Tuning a nanobody against a Listeria primase-like domain

The binder covers a largely helical surface on a primase-like DNA-binding domain-containing protein from Listeria, taking in the end of the chain and some neighbouring strand and loop. It is a nanobody with three binding loops, CDR1 to CDR3, numbered sequentially here. All structures and binding outcomes are computed predictions, not measurements.

Target sequence: GLGMPKAVEKASSEYKSEMDVITAFIEDCCDVGEKQEVDVKVLYETYREWAKDNGQYLMSNTKFGKELGLKFEKKKTNSRRKYIGVALNKEYFKINMNF

Starting nanobody: QVQLVESGGGSVQAGGSLRLSCAASGNVLSLVVMGWFRQGPGKEREGVASILFENGYTYYTDSVKGRFTISQDNAKNTIYLQMNSLKPEDTAMYFCAGYTLSTFLRGRRNDADYWGRGTQVTVSS

Predicted structure:
């Protein structure tokens, strides 16, 4: 037939929705740049809170890590795993810590 | 689990400077943000400054902007508060505060997970 099977169309649409959520999260909460870095746990937990607050799709730690790892290299430093090229933006810190 | 110990308090004349230190020990890897609070005579405890360990982002309450600087030495698990141009209204007990990731992300800025015992700063006119 001319179209994709419905199961394939659903799976493809769900994948695109998940990638859209990651893009939106990065745009809202992160700065991207050569010298930026962020702890893997910090970024995932920030994503989780952001997704809950914005009614967005909430993916597992494993899936988020896999998708983020496609965009940003992971390195281990001093018993911490970090993404390279991305960090929390300053406005996000200020929102959570303004007195 | 985490112990916070302040030092560097004392008495100083208005216009003077002091540098406070807060050393963290124990399960220090659980901390993502540290900060300083103060409580003056007859006042509620108020936030002064905070710092995100990961990238050094800082926030200051309006009354201390331009006069106080928070900084960190991650090799020593220590934060500092450099207080310049001190005023009598800065007189207070200063407390070090530590935040876990969950507390920071939930915006519980006045309810830190860990507190030091405080160090007294007295500014005379």

At the outset, binder Val33, Leu52, Tyr57 and Phe104 surround target Phe93. Binder Phe37, Ser50, Tyr59 and Arg109 meet the target's last residue, Phe99, while Leu101 and Leu105 lie along the helix bearing target Glu45. Each mutant is made from the current lead, initially this starting design, and compared with it.

Is Gly107→Tyr predicted to strengthen or weaken the complex?

Result: Weaken it greatly. Gly107 in CDR3 only grazes target Asn96, and the mutant yields no reliable docked structure. The loop may lack room for a ring, or need glycine's backbone freedom.

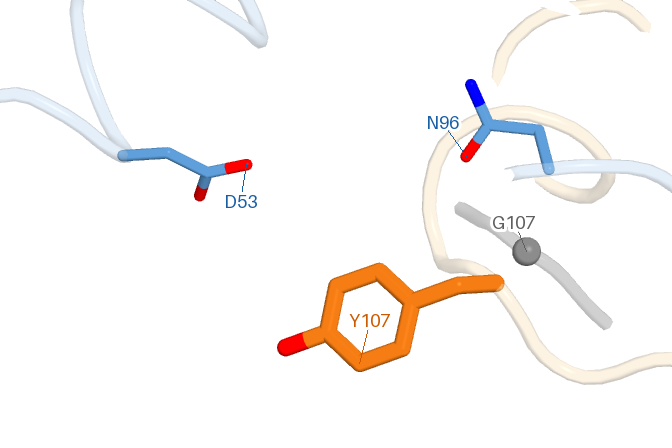
Gly107→Tyr near target Asp53 and Asn96, with the old residue gray, the new one orange and target residues blue. In every panel, a dashed line is a polar contact in that particular model; some don't hold up in repeat predictions, and the text doesn't count them.

Would Leu52→Phe be expected to raise or lower binding?

Result: Lower it sharply. Leu52 in CDR2 rests against target Phe93, whereas the mutant cannot be placed with confidence. Both side chains are hydrophobic, so the rigid ring's shape is the likely problem.

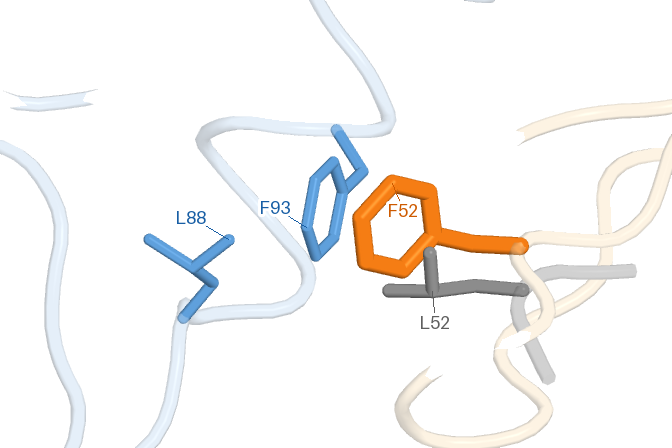
Leu52→Phe with target Leu88 and Phe93.

True or false: Phe104→Gly is predicted to bind less tightly than the current lead.

Result: True, by a wide margin. This CDR3 ring covers target Phe93, Asn96 and Met97. With glycine no convincing complex forms, probably because a central piece of hydrophobic packing is missing.

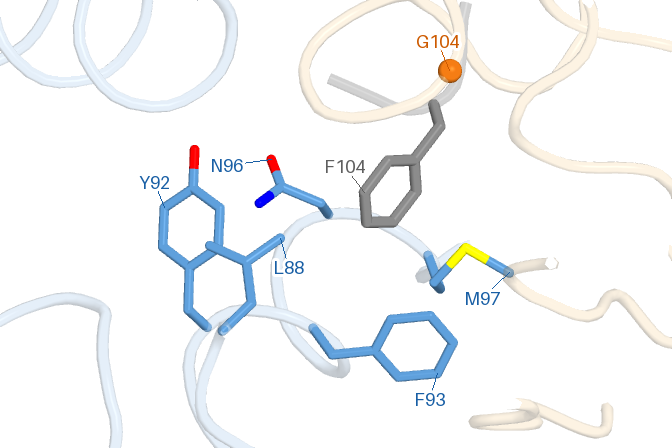
Phe104→Gly with target Leu88, Tyr92, Phe93, Asn96 and Met97.

Is Ser102→Glu predicted to be affinity-enhancing, affinity-reducing or neutral?

Result: Affinity-enhancing, and it becomes the current lead. Neither serine nor glutamate at this CDR3 position touches the target consistently, so the contacts do not explain the gain.

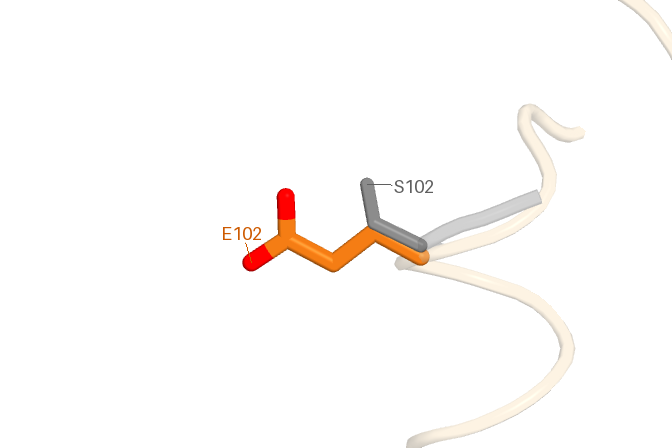
Ser102→Glu, with no target residue close enough to draw.

Is Ser50→Phe modelled as a stronger or weaker binder than the current lead?

Result: Much weaker. Ser50 in CDR2 sits against target Phe99, while the new ring meets Met97 instead. Binder Tyr57 loses its hydrogen bond to the target Leu88 backbone, and Tyr59 leaves target Met97 and Asn98. The extra bulk seems to displace useful neighbours.

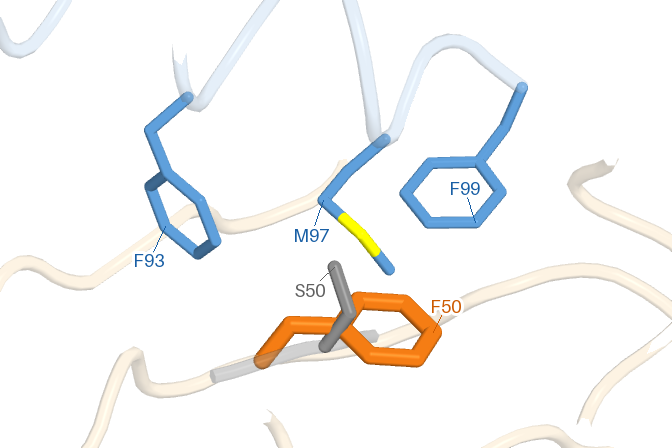
Ser50→Phe with target Phe93, Met97 and Phe99.

Would the predictions prefer Arg109→Asp to the current lead?

Result: No, the lead is expected to bind better. Arg109 in CDR3 hydrogen-bonds to the backbone of target Ile95, Asn96 and Asn98, and lies against Met97 through Phe99. Aspartate, short and unable to donate such bonds, keeps none of this. Binder Ser50 also leaves target Phe99, and new bonds from the Phe104 and Leu105 backbone to target Asn96 evidently fail to compensate.

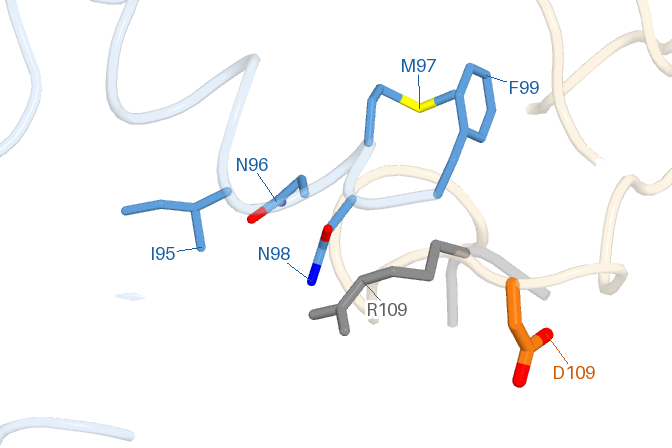
Arg109→Asp with target Ile95 through Phe99.

Does Leu29→Arg strengthen or weaken the modelled complex?

Result: Neither, so the lead stays. Leu29 in CDR1 just brushes target Arg80. Arginine leans on that residue and hydrogen-bonds to the target Ser79 backbone, but bringing positive charges together may cancel the benefit.

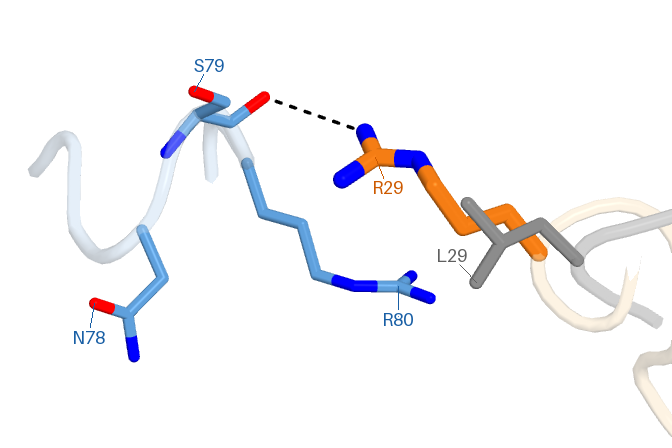
Leu29→Arg with target Asn78, Ser79 and Arg80.

Should Leu29→Arg + Asn55→Gly + Arg109→Pro raise or lower predicted binding?

Result: Raise it, and all three substitutions carry forward. Arg29 hydrogen-bonds to the target Asn78 backbone and, through its own backbone, to Arg80, despite their like charges. Gly55 in CDR2 gives up asparagine's faint contact with target Leu88. Pro109 drops arginine's hydrogen bonds but still fits against target Met97 and Phe99.

Elsewhere, binder Glu54 gains a salt bridge to target Lys82 while nearing the like-charged Glu37, and Ser50 loosens from target Phe99. Arg29 was neutral alone, and this mutant cannot show which change deserves the credit.

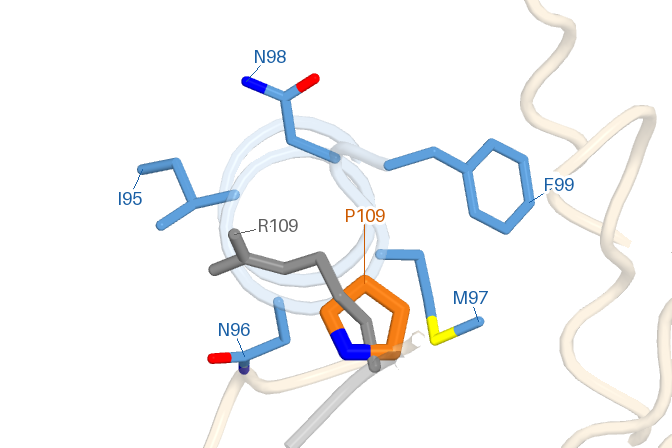
Arg109→Pro with target Ile95 through Phe99.

True or false: Val32→Phe should bind less tightly than the current lead.

Result: True, far less tightly in the prediction, with no dependable binding geometry. Val32 in CDR1 has no stable target contact to lose, so the cause is unclear. A large ring might disturb the adjoining loops.

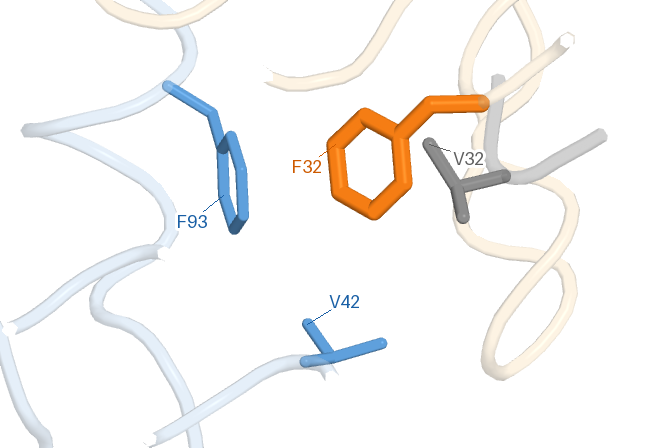
Val32→Phe with target Val42 and Phe93.

Does Pro109→Ser class as enhancing, reducing or neutral for computed affinity?

Result: Strongly reducing. Proline nestles against target Met97 and Phe99, but the serine mutant docks uncertainly. Serine offers less nonpolar surface and frees the backbone, either of which could matter.

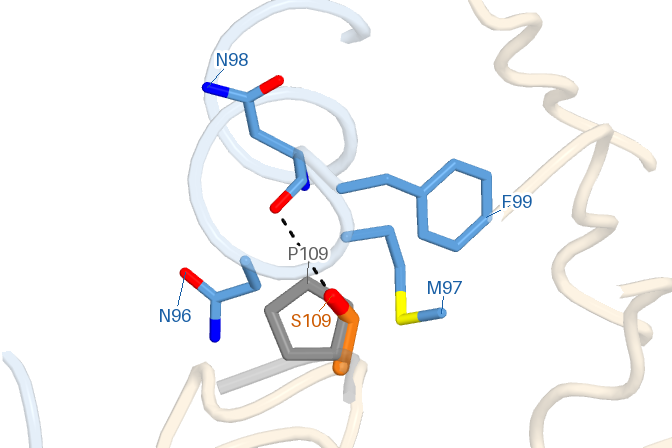
Pro109→Ser with target Asn96 through Phe99.

Is Pro109→Leu expected to be a stronger or weaker binder?

Result: Far weaker. Leucine could in principle replace proline's nonpolar contact with target Met97 and Phe99, yet no trustworthy complex emerges. Together with serine, this suggests that proline's compact shape or backbone restraint counts for more than hydrophobicity.

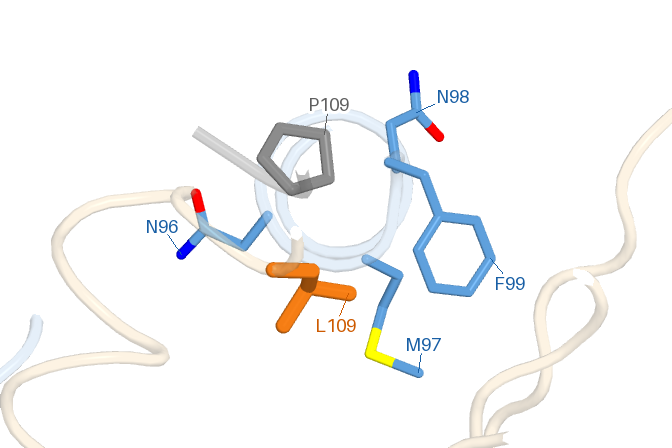
Pro109→Leu with target Asn96 through Phe99.

Would Thr58→Asp be preferred for engaging the target?

Result: No, the current lead is predicted to bind better. Thr58 in CDR2 skims target Lys90 and Phe93, and aspartate forms a salt bridge with Lys90. However, binder Arg29 stops resting on target Arg80, and Glu54 moves away from target Glu37. The new charge pair may come at the cost of shifting the wider fit.

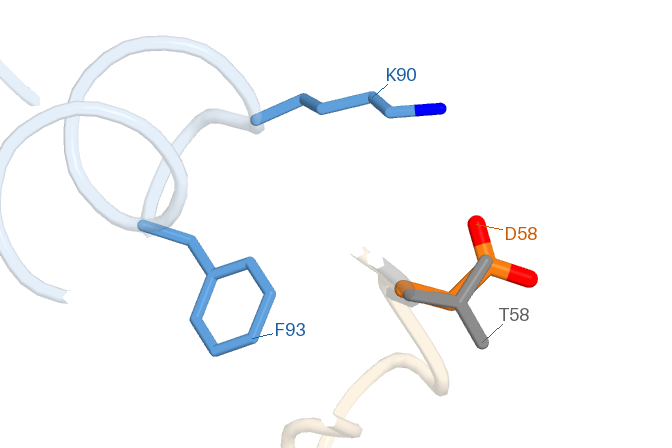
Thr58→Asp with target Lys90 and Phe93.

Is Tyr59→Met + Tyr99→Met + Gly107→Tyr predicted to strengthen or weaken the complex?

Result: Weaken it severely, leaving its arrangement unresolved. In the lead, Tyr59 in CDR2 spans target Lys94 and Met97 through Phe99 and hydrogen-bonds to Asn98. In CDR3, Tyr99 touches target Met97 and Gly107 grazes Asn96. Since Gly107→Tyr was already very damaging alone, the methionines cannot be judged separately.

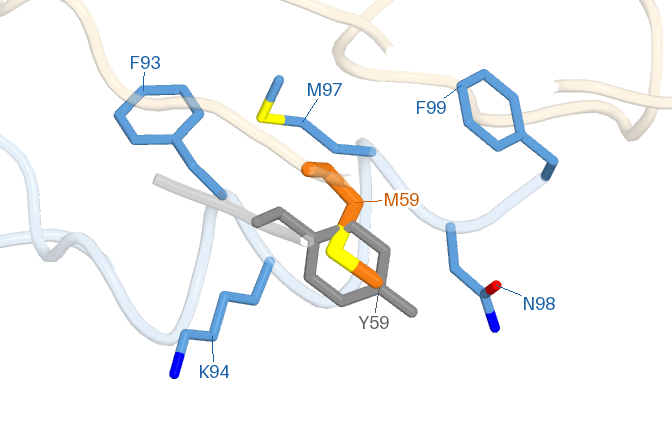
Tyr59→Met with target Phe93, Lys94, Met97, Asn98 and Phe99.

Would Phe53→Leu be expected to raise or lower binding?

Result: Raise it, giving a new current lead. This CDR2 position makes no lasting target contact with either side chain, so any benefit is presumably indirect.

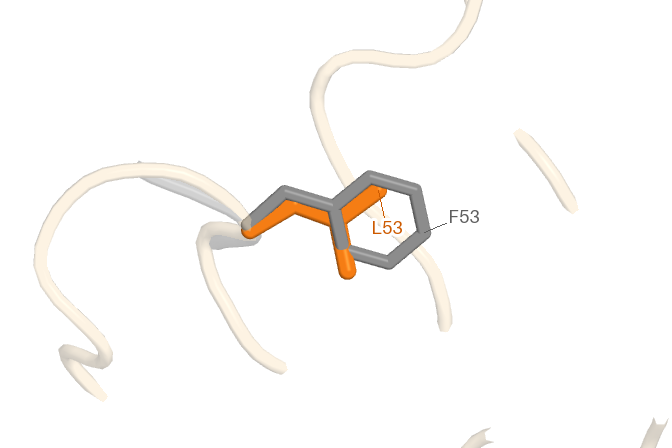
Phe53→Leu, with no target residue within drawing range.

True or false: Ser50→Arg + Tyr57→Phe + Leu101→Arg is modelled to bind less tightly than the current lead.

Result: True, much less tightly, and no credible pose is found. In the lead, Ser50 sits lightly by target Phe93, Met97 and Phe99, Tyr57 hydrogen-bonds to target Asp31 and the Leu88 backbone, and Leu101 lies on target Lys41, Val42 and Glu45. The mutant removes Tyr57's hydroxyl and puts long, charged side chains beside nonpolar groups. Any of these changes could be responsible.

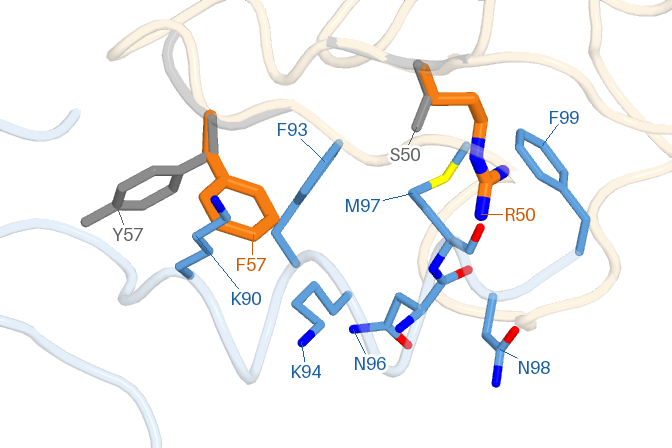
Tyr57→Phe and Ser50→Arg laid onto the earlier design's pose, with target Lys90, Phe93, Lys94 and Asn96 through Phe99.

Is Leu52→Asp enhancing, reducing or neutral for predicted affinity?

Result: Heavily reducing, with no well-defined complex. Leucine's partner is the ring of target Phe93, a poor setting for a carboxylate that would have to shed water.

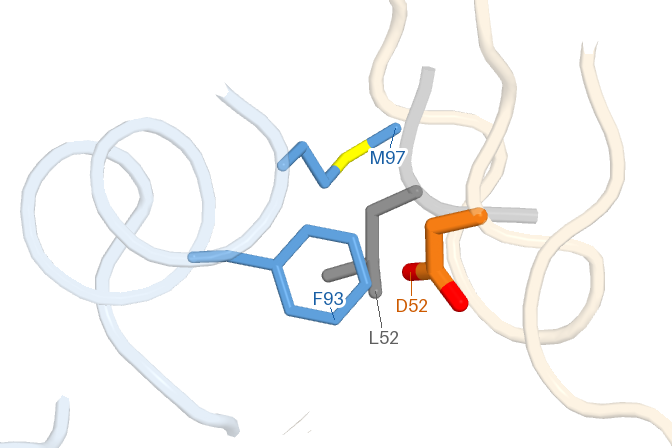
Leu52→Asp with target Phe93 and Met97.

Is Pro109→Arg predicted to be stronger or weaker than the current lead?

Result: Much weaker. Proline's contact with target Met97 and Phe99 gives way to an uncertain model. Arginine made backbone hydrogen bonds here earlier, but positions 29, 53 and 55 have since changed, so its value apparently depends on the rest of the binder.

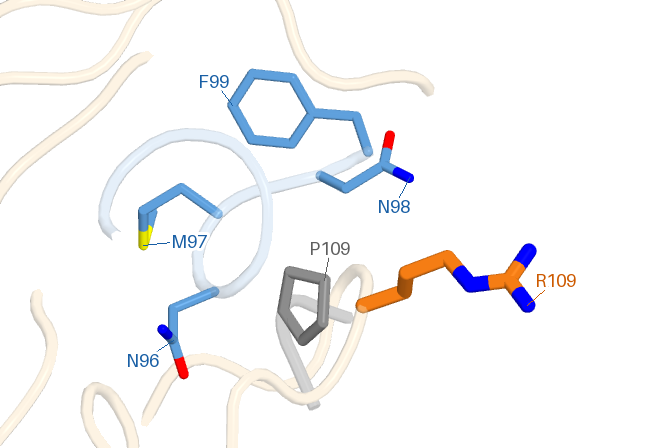
Pro109→Arg with target Asn96 through Phe99.

Would the predictions choose Leu52→Gly over the current lead?

Result: No, the lead is expected to bind far better. Glycine removes the side chain that meets target Phe93, and the mutant has no secure placement. With larger, charged and absent side chains all costly, this site appears to need a closely fitting nonpolar group.

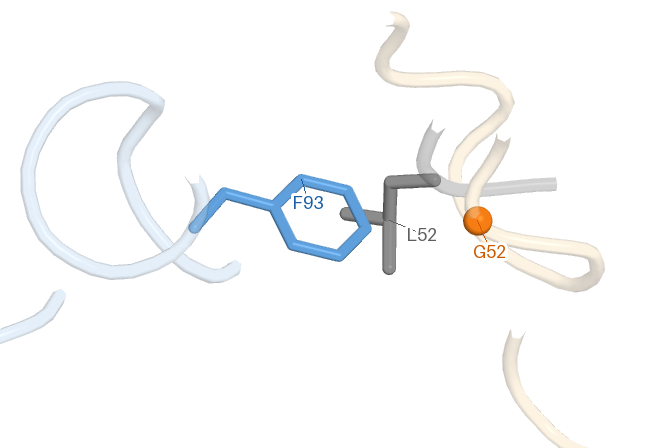
Leu52→Gly with target Phe93.

Does Tyr57→His strengthen or weaken the predicted complex?

Result: Strengthens it, and the substitution is kept. Like tyrosine, this CDR2 histidine lies against target Asn89, Lys90 and Phe93 and hydrogen-bonds to the Leu88 backbone. It trades the bond to target Asp31 for one to the Lys90 backbone, while binder Glu54 settles against target Asp39. The smaller ring, able to both donate and accept hydrogen bonds, may suit this stretch of backbone better.

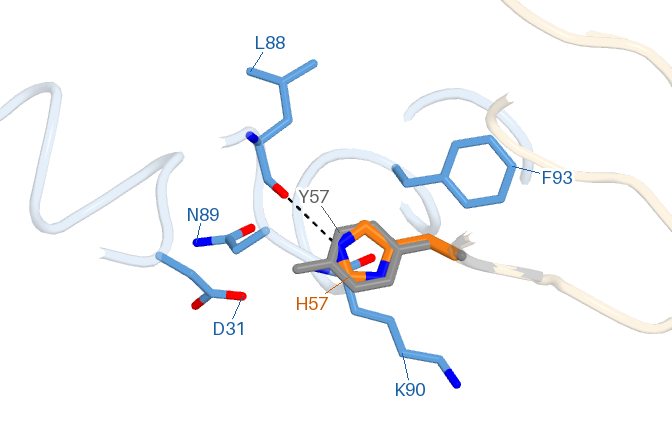
Tyr57→His with target Asp31, Leu88, Asn89, Lys90 and Phe93.

The best design overall carries Leu29→Arg + Phe53→Leu + Asn55→Gly + Tyr57→His + Ser102→Glu + Arg109→Pro. It is predicted to bind far better than the starting nanobody, with a confidently modelled interface.

Final nanobody: QVQLVESGGGSVQAGGSLRLSCAASGNVRSLVVMGWFRQGPGKEREGVASILLEGGHTYYTDSVKGRFTISQDNAKNTIYLQMNSLKPEDTAMYFCAGYTLETFLRGRPNDADYWGRGTQVTVSS

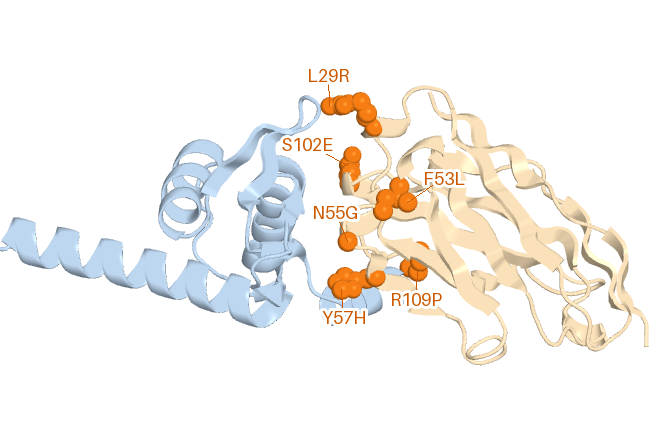
The whole final complex, with the target pale blue, the binder pale orange and side chains that differ from the start as orange spheres.

What does this target want from a binder? The predictions favor close nonpolar packing around target Phe93, Met97 and Phe99, with leucine at binder position 52, an aromatic ring at 104 and, in the later designs, proline at 109. Binder Val33, Phe37, Tyr59 and Tyr99 complete that patch, while Leu101 and Leu105 cover the helix around target Glu45, though none of these was tested alone.

At the edges, the predictions favor polar groups that reach target backbone: His57 to Leu88 and Lys90, Glu54 to Asp39 alongside its salt bridge with Lys82, and Arg29 to Asn78, although Arg29 brought no gain by itself. Binder Glu102 and Leu53 help without steady contact.

The predictions argue against large rings at binder positions 32, 50, 52 and 107, glycine at 52 or 104, and aspartate at 52, 58 or 109. A new salt bridge or hydrogen bond seems worthwhile only when the surrounding fit survives.